User: What is the target, and where is the site?

Advisor: It is a LuxR family transcriptional regulator from Alcaligenaceae, possibly a single domain. The site is mostly helical, with adjoining loops near both ends of the chain.

User: Here is the target: MLEPSVNLSTNPFQQLTPRETQVMWLVSKGMPNKLCATKLGCSTRTIEVHRSRIFRKLKVRNAIELVSLLQQTLMQQASTTH

And the starting nanobody: QVQLVESGGGLVQPGGSLRLSCAASGFDSFIPMNGWYRQAPGKQRELVARFINPANTTYADSVKGRFTISGDNAKNTVYLQMNSLKPEDTAVYYCNALALRLTGRRLVDEYWGQGTQVTVSS

This is the structural model for those sequences.
Amino acid sequence: MLEPSVNLSTNPFQQLTPRETQVMWLVSKGMPNKLCATKLGCSTRTIEVHRSRIFRKLKVRNAIELVSLLQQTLMQQASTTH
Amino acid sequence: QVQLVESGGGLVQPGGSLRLSCAASGFDSFIPMNGWYRQAPGKQRELVARFINPANTTYADSVKGRFTISGDNAKNTVYLQMNSLKPEDTAVYYCNALALRLTGRRLVDEYWGQGTQVTVSS
Repeated sequence: MLEPSVNLSTNPFQQLTPRETQVMWLVSKGMPNKLCATKLGCSTRTIEVHRSRIFRKLKVRNAIELVSLLQQTLMQQASTTH
Repeated sequence: QVQLVESGGGLVQPGGSLRLSCAASGFDSFIPMNGWYRQAPGKQRELVARFINPANTTYADSVKGRFTISGDNAKNTVYLQMNSLKPEDTAVYYCNALALRLTGRRLVDEYWGQGTQVTVSS
């Protein structure tokens, strides 16, 4: 068995830290960096760093692609429950 | 405990309007994706609209131009504005919410409201 990678292809979001997951949710709802920073109790620079890490880990270039990935993931799983 | 509560259904004449609301409680401060589905008697439940944010919405072809989904992140509430209603829009309308499960076997948790009846009739 060279590479059993099924888990990575089924939930790429598991690579995110708890903090990165919090930031991902806020970004996906269209929240500006200043509001994300206020809500999480950190600087806007810290939010920018987390966004960069999220985008790199999920292999997306921007928030638009992040939302598209999230939508695809959720819709694939929802259709299997019907 | 997670709850979705729909409201705003009722009886309306053809050409009329209704606004459905779906209030979410028991989630953290956000929900990744919300949707409205409907089910008419004897038919399968079908997607009406999905909402992630104002720039990322999806509509069934049968409702495009007549229905608008929107959200209020501060209230964890999603709305469905239904205009130019037709008899074929008669159904029970269900709100749902999809959230990623980051642990365990299942990748997505799906939550449903109890439904609100919309009846379009003379």

Advisor: All structures and binding effects here are computed, not measured. Numbering runs sequentially along each chain, without an antibody scheme. Mutations are always the binder's, and each design builds on the incumbent, the best so far.

User: Tell me whether N34S+L98I+L102Y leaves binding better or worse than the start.

Advisor: Neither; predicted binding is about equal. The start has no reliable pose. Here, CDR3's I98 touches target L74 and A78, Y102 hydrogen-bonds to target T21, and CDR1's S34 has no lasting contact. These contacts bring no clear gain, so the start stays.

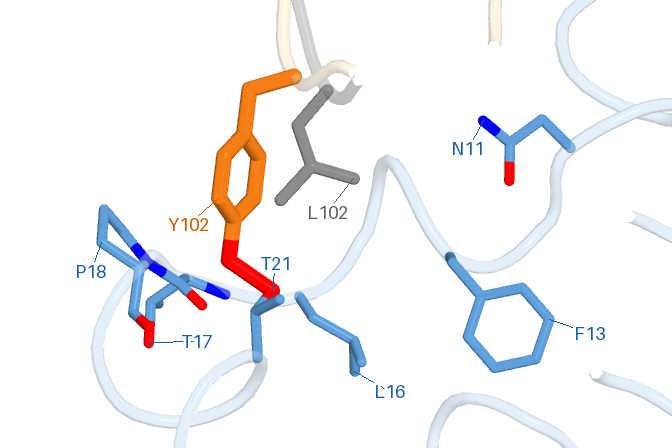
L102Y near target F13, P18 and T21, with old side chains gray, new ones orange and target residues blue. Each close-up shows one of several predicted models, with close polar atoms joined by dashes; a bond that most other predictions lack is treated as absent in the text.

User: Is S29N+P32I+N34L+A99R a stronger binder?

Advisor: Yes, far stronger by prediction, and it becomes the incumbent. A defined pose appears: in CDR1, N29 rests on target W25 and I32 on target L70 and L74. L34 makes no stable contact, and CDR3's R99 grazes target L74. Isoleucine plausibly suits that leucine patch, though no mutation is isolated.

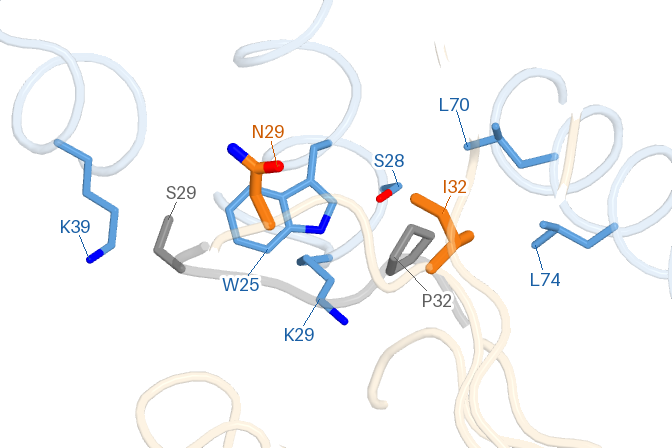
P32I and S29N with target W25, L70 and L74.

User: True or false: L102P+R105K strengthens binding.

Advisor: False; predicted binding is far weaker, with no dependable pose. L102 lay against target T21, while R105 only brushed target N7 and L8. Proline may distort CDR3.

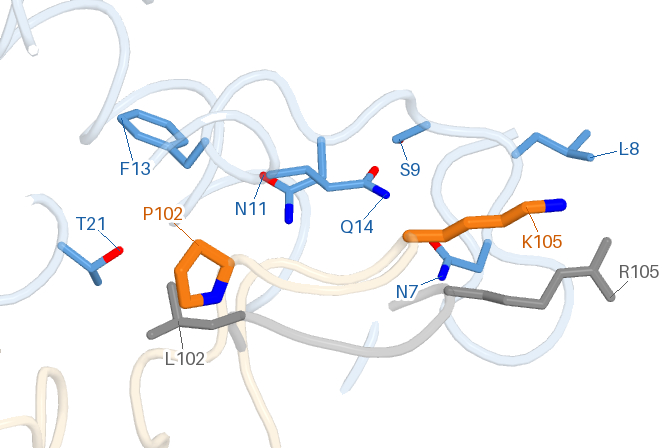
L102P and R105K with target N7, L8 and T21.

User: Would M33E+L98V+G104K be a stronger or weaker candidate?

Advisor: Much weaker, the predictions suggest, and the pose becomes uncertain. M33 covered target Q71, L74 and M75, L98 met target L74 and A78, and G104 skimmed target N11 and Q14. Glutamate's charge probably suits that largely greasy patch poorly.

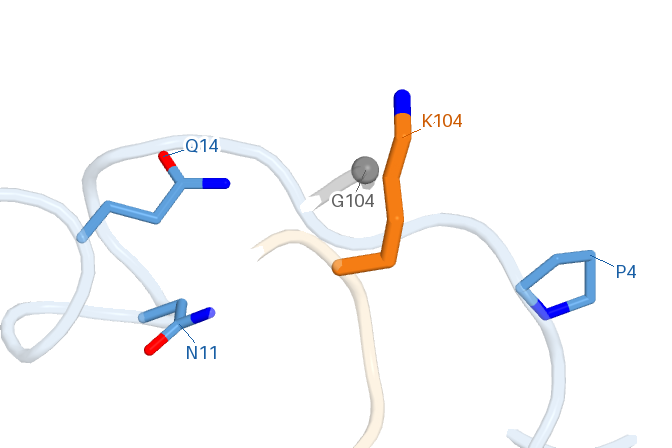
G104K near target N11 and Q14.

User: Would I31Y+L98V+L102D+R105K bind better or worse than the incumbent?

Advisor: Far worse, as modelled, with no trustworthy pose. I31 made backbone hydrogen bonds to target W25 and K29. Tyrosine may crowd that spot, while valine and aspartate offer less nonpolar surface than the CDR3 leucines they replace.

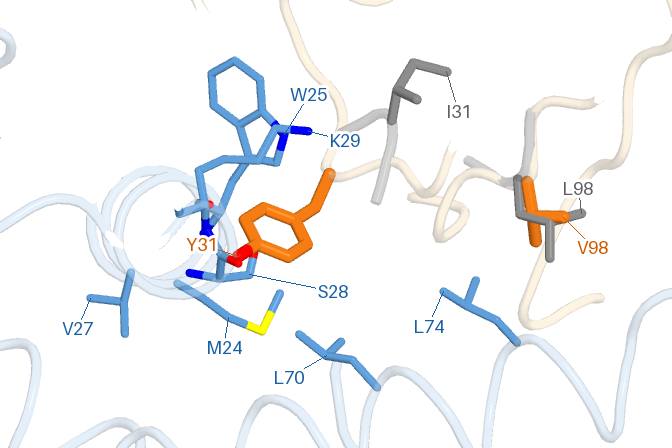
I31Y and L98V laid onto the earlier pose, near target W25, K29 and L74.

User: Does N29D+I52F+L98F+L107V show enhanced affinity?

Advisor: No, predicted affinity falls. D29 trades packing on target W25 for a backbone hydrogen bond. In CDR2, F52 adds target S28 and L70 to V67 and Q71. F98 keeps leucine's partners, while the shorter V107 loses target Q77, a possible cost.

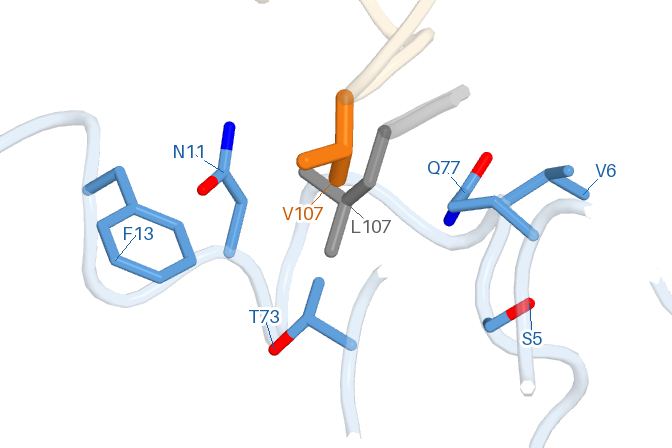
L107V with target N11, T73 and Q77.

User: Does R50N+I52W leave binding better or worse?

Advisor: Far worse in the prediction, with no clear pose. R50 leaned on target M75, and I52 on target V67 and Q71. Asparagine may be too short, or tryptophan too bulky.

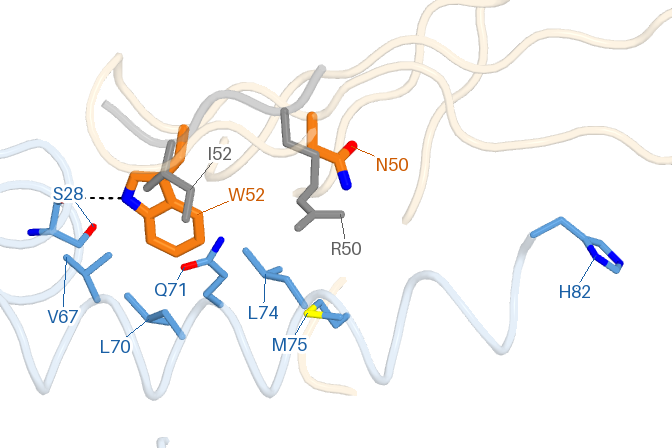
I52W and R50N with target V67, Q71 and M75.

User: Is I32F+R101K a stronger binder?

Advisor: Yes, it is predicted stronger and becomes the incumbent. F32 keeps target L70 and L74, adds S28 and Q71, and makes a backbone hydrogen bond to target K29. K101 loses arginine's faint contact with target N11. Binder I52 and R105 gain backbone hydrogen bonds, while M33 loses packing. The ring's wider reach may help.

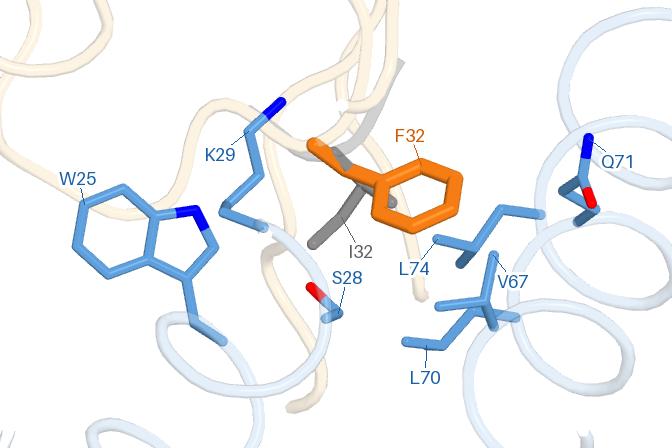
I32F with target S28, L70, Q71 and L74.

User: True or false: N29L+M33L+R50I+L102R strengthens binding.

Advisor: False; modelled binding weakens and the pose moves. L33 packs more widely than methionine and I50 retains target M75, but L29 and F30 leave target W25. R102 exchanges target N11 and F13 for L16, P18 and T21. Those new contacts apparently fail to compensate.

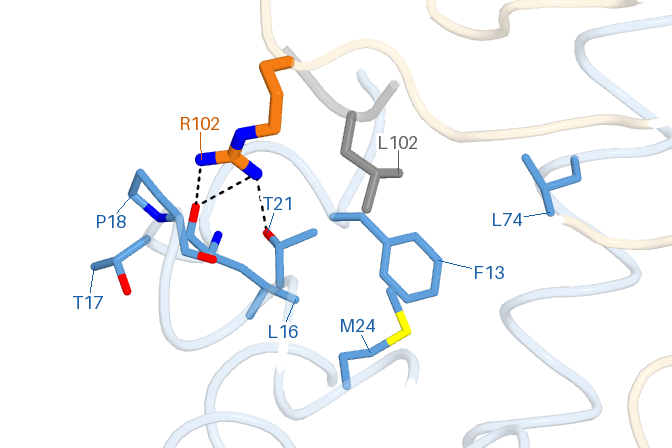
L102R near target L16, P18 and T21.

User: Would N29I+L98V+G104N be a stronger or weaker candidate?

Advisor: Far weaker, by prediction. V98 still meets target A78, but I29 and F30 leave target W25, and N104 loses glycine's backbone hydrogen bond to target N11. Glycine may allow a turn needed for that bond.

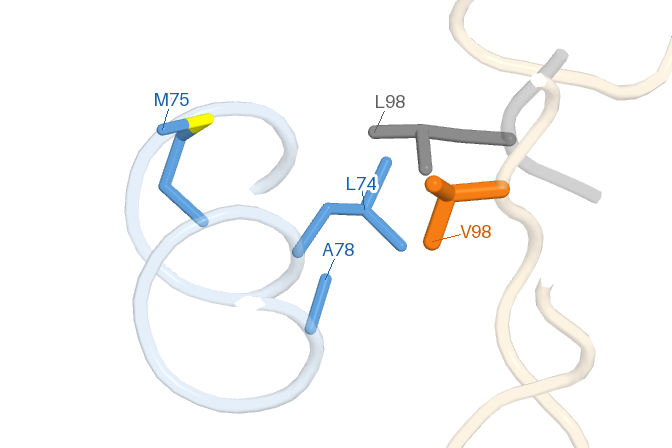
L98V with target L74, M75 and A78.

User: Would I52K+L107F bind better or worse?

Advisor: Far worse, as computed, with no reliable placement. I52 packed against target V67 and Q71, and L107 against target N11, F13 and Q77. A charge at the first spot or a ring at the second may fit badly.

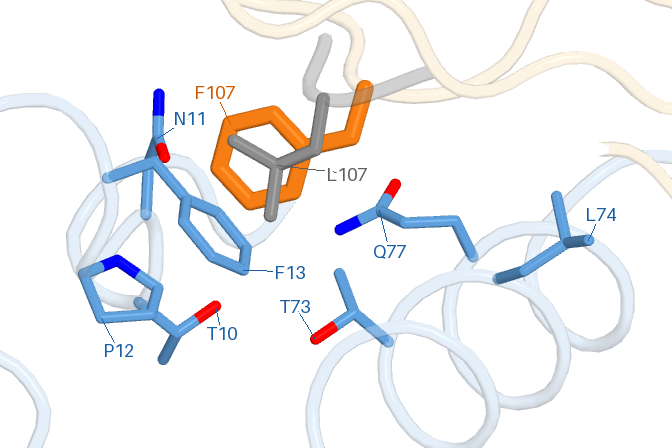
L107F with target N11, F13 and Q77.

User: Does N29L+N56G+R106G show enhanced affinity?

Advisor: No, predicted affinity drops sharply and the pose is unresolved. N29 touched target W25, N56 hydrogen-bonded to target Q71, and R106 grazed target Q77. The glycines remove side chains and may loosen CDR2 and CDR3.

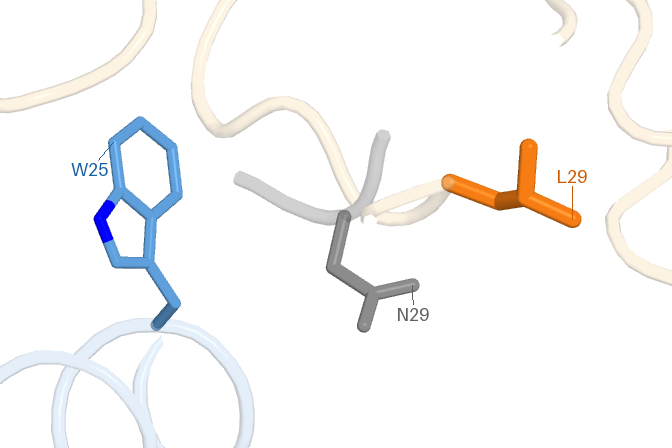
N29L beside target W25.

User: Tell me whether F51H+L100E+L102F+E110K leaves binding better or worse.

Advisor: Worse, in a shifted predicted pose. E100 loses target L74 but forms a salt bridge with target K29. F102 leaves target N11 and F13 for T21, Q22 and W25, which binder F30 vacates. H51 and K110 lack stable contacts. The salt bridge seems not to repay the rearrangement.

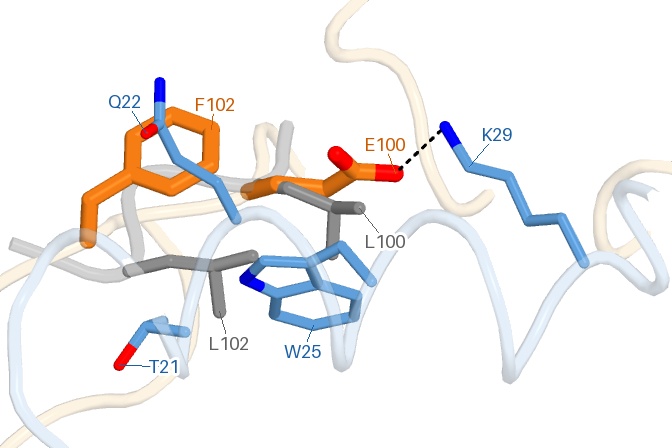
L102F and L100E near target W25 and K29, with the old binder laid onto the new pose.

User: Is I31Y+N53I a stronger binder?

Advisor: No, it is predicted far weaker, with an altered pose. Y31 trades a backbone hydrogen bond for packing on target W25, S28, V67 and L70. I53 loses asparagine's contact with target K29 and its hydrogen bond to the target's S28 backbone, which isoleucine's side chain cannot make.

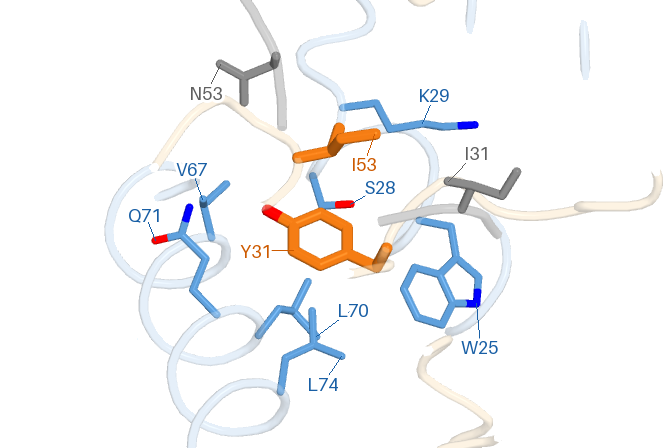
I31Y and N53I with target W25, S28 and K29.

User: True or false: N29M+I52W+N56S strengthens binding.

Advisor: False; computed binding is much weaker. S56 preserves the hydrogen bond to target Q71. W52 adds target L70 and L74 and switches its hydrogen bond from target K29 to S28, but M29 and F30 lose target W25. Tryptophan's bulk may displace CDR1.

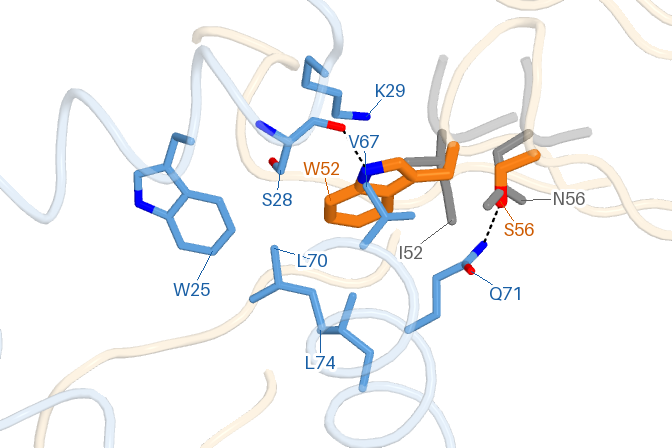
I52W and N56S with target S28, V67 and Q71.

User: Would N29L+F32G+N56F be a stronger or weaker candidate?

Advisor: Weaker, the model suggests, and the pose changes. G32 keeps its backbone hydrogen bond but loses all the ring's packing, plausibly a cost. L29 moves from target W25 to K29. F56 swaps the bond to target Q71 for packing on I64, V67 and S68.

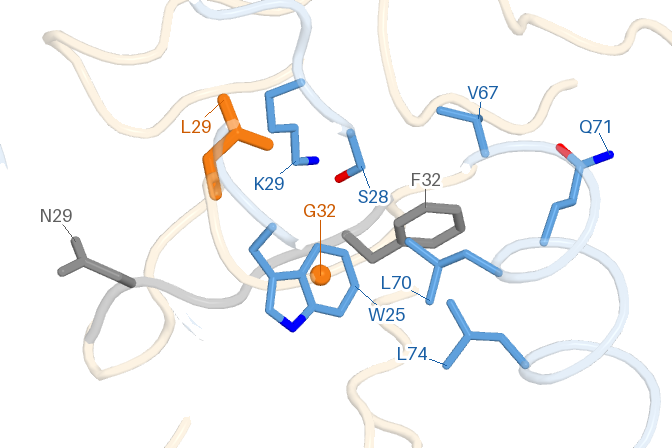
F32G and N29L with target W25, K29 and L70.

User: Would I31V+F32I+I52L bind better or worse?

Advisor: Better, by prediction, making it the incumbent. The pose shifts, and V31 goes from a backbone hydrogen bond to nestling among target M24, W25, S28 and L70. I32 only grazes the target, and L52 keeps just target Q71. Binder F30 trades packing for a backbone bond to target W25. Smaller side chains may let CDR1 seat differently.

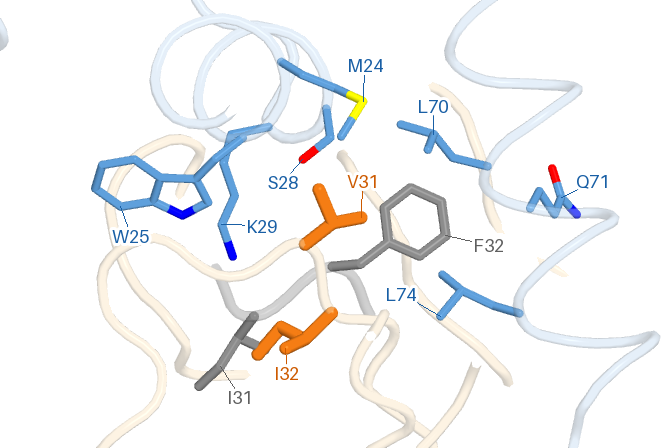
F32I and I31V with target M24, W25, S28 and L70.

User: Does N29Y+F30T+V31K+E110Y show enhanced affinity?

Advisor: No, predicted affinity is greatly diminished, and the binder moves. Y29 and T30 leave target W25, and K31 loses all of valine's packing, probably because charge suits that hollow poorly. Y110 gains hydrogen bonds to the target's L74 and A78 backbone, apparently too little compensation.

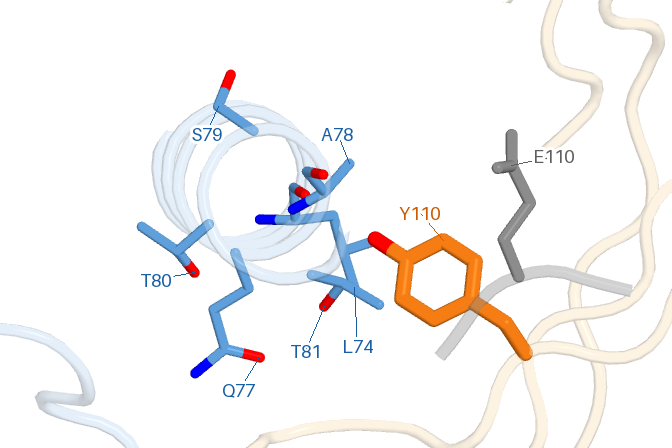
E110Y with target L74, A78 and T81.

User: Does N29F+N56F+K101R leave binding better or worse?

Advisor: Better, as predicted, so it becomes the incumbent. F29 keeps the contact with target W25, now with an aromatic ring. F56 adds target S68 to V67, R101 gains a backbone hydrogen bond to target N11, and L52 picks up target V67. N56F also appeared in a weaker design, so its own contribution is uncertain.

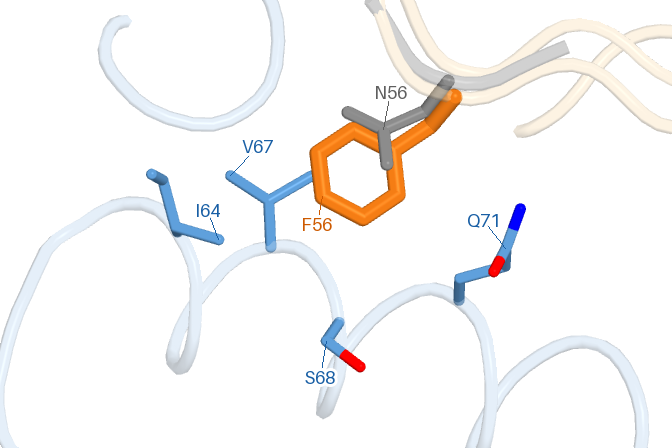
N56F with target V67, S68 and Q71.

User: Which design is best overall?

Advisor: That last one, predicted to bind far better than the start, with a confident interface. It carries S29F+I31V+P32I+N34L+I52L+N56F+A99R.

Its sequence: QVQLVESGGGLVQPGGSLRLSCAASGFDFFVIMLGWYRQAPGKQRELVARFLNPAFTTYADSVKGRFTISGDNAKNTVYLQMNSLKPEDTAVYYCNALRLRLTGRRLVDEYWGQGTQVTVSS

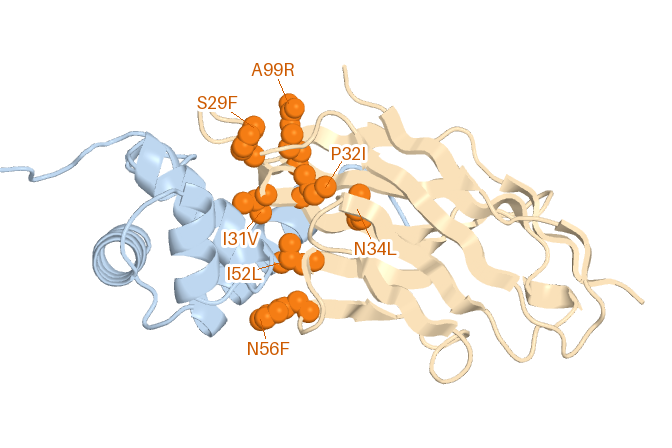
The final complex, target pale blue and binder pale orange, with side chains changed from the start as orange spheres.

User: What does this target want from a binder?

Advisor: The predictions favor nonpolar side chains against its helices: F29 on target W25, a compact V31 between target M24 and L70, M33 and L98 on target L74, and L52 and F56 on target V67. CDR3's L100, L102, L107 and V108 extend that cover to target F13, T21, T73 and Q77.

They also favor keeping polar anchors: N53 to the target's S28 backbone, framework N76 to target K29, E110 to target S79, and backbone bonds from R101 and G104 to target N11.

They disfavor designs with charge at binder positions 31, 33 or 52, large rings at 31 or 52, or replacements for L102 and G104. Mutations always came in groups, so these preferences are inferences, and extra contacts often accompanied weaker predicted binding.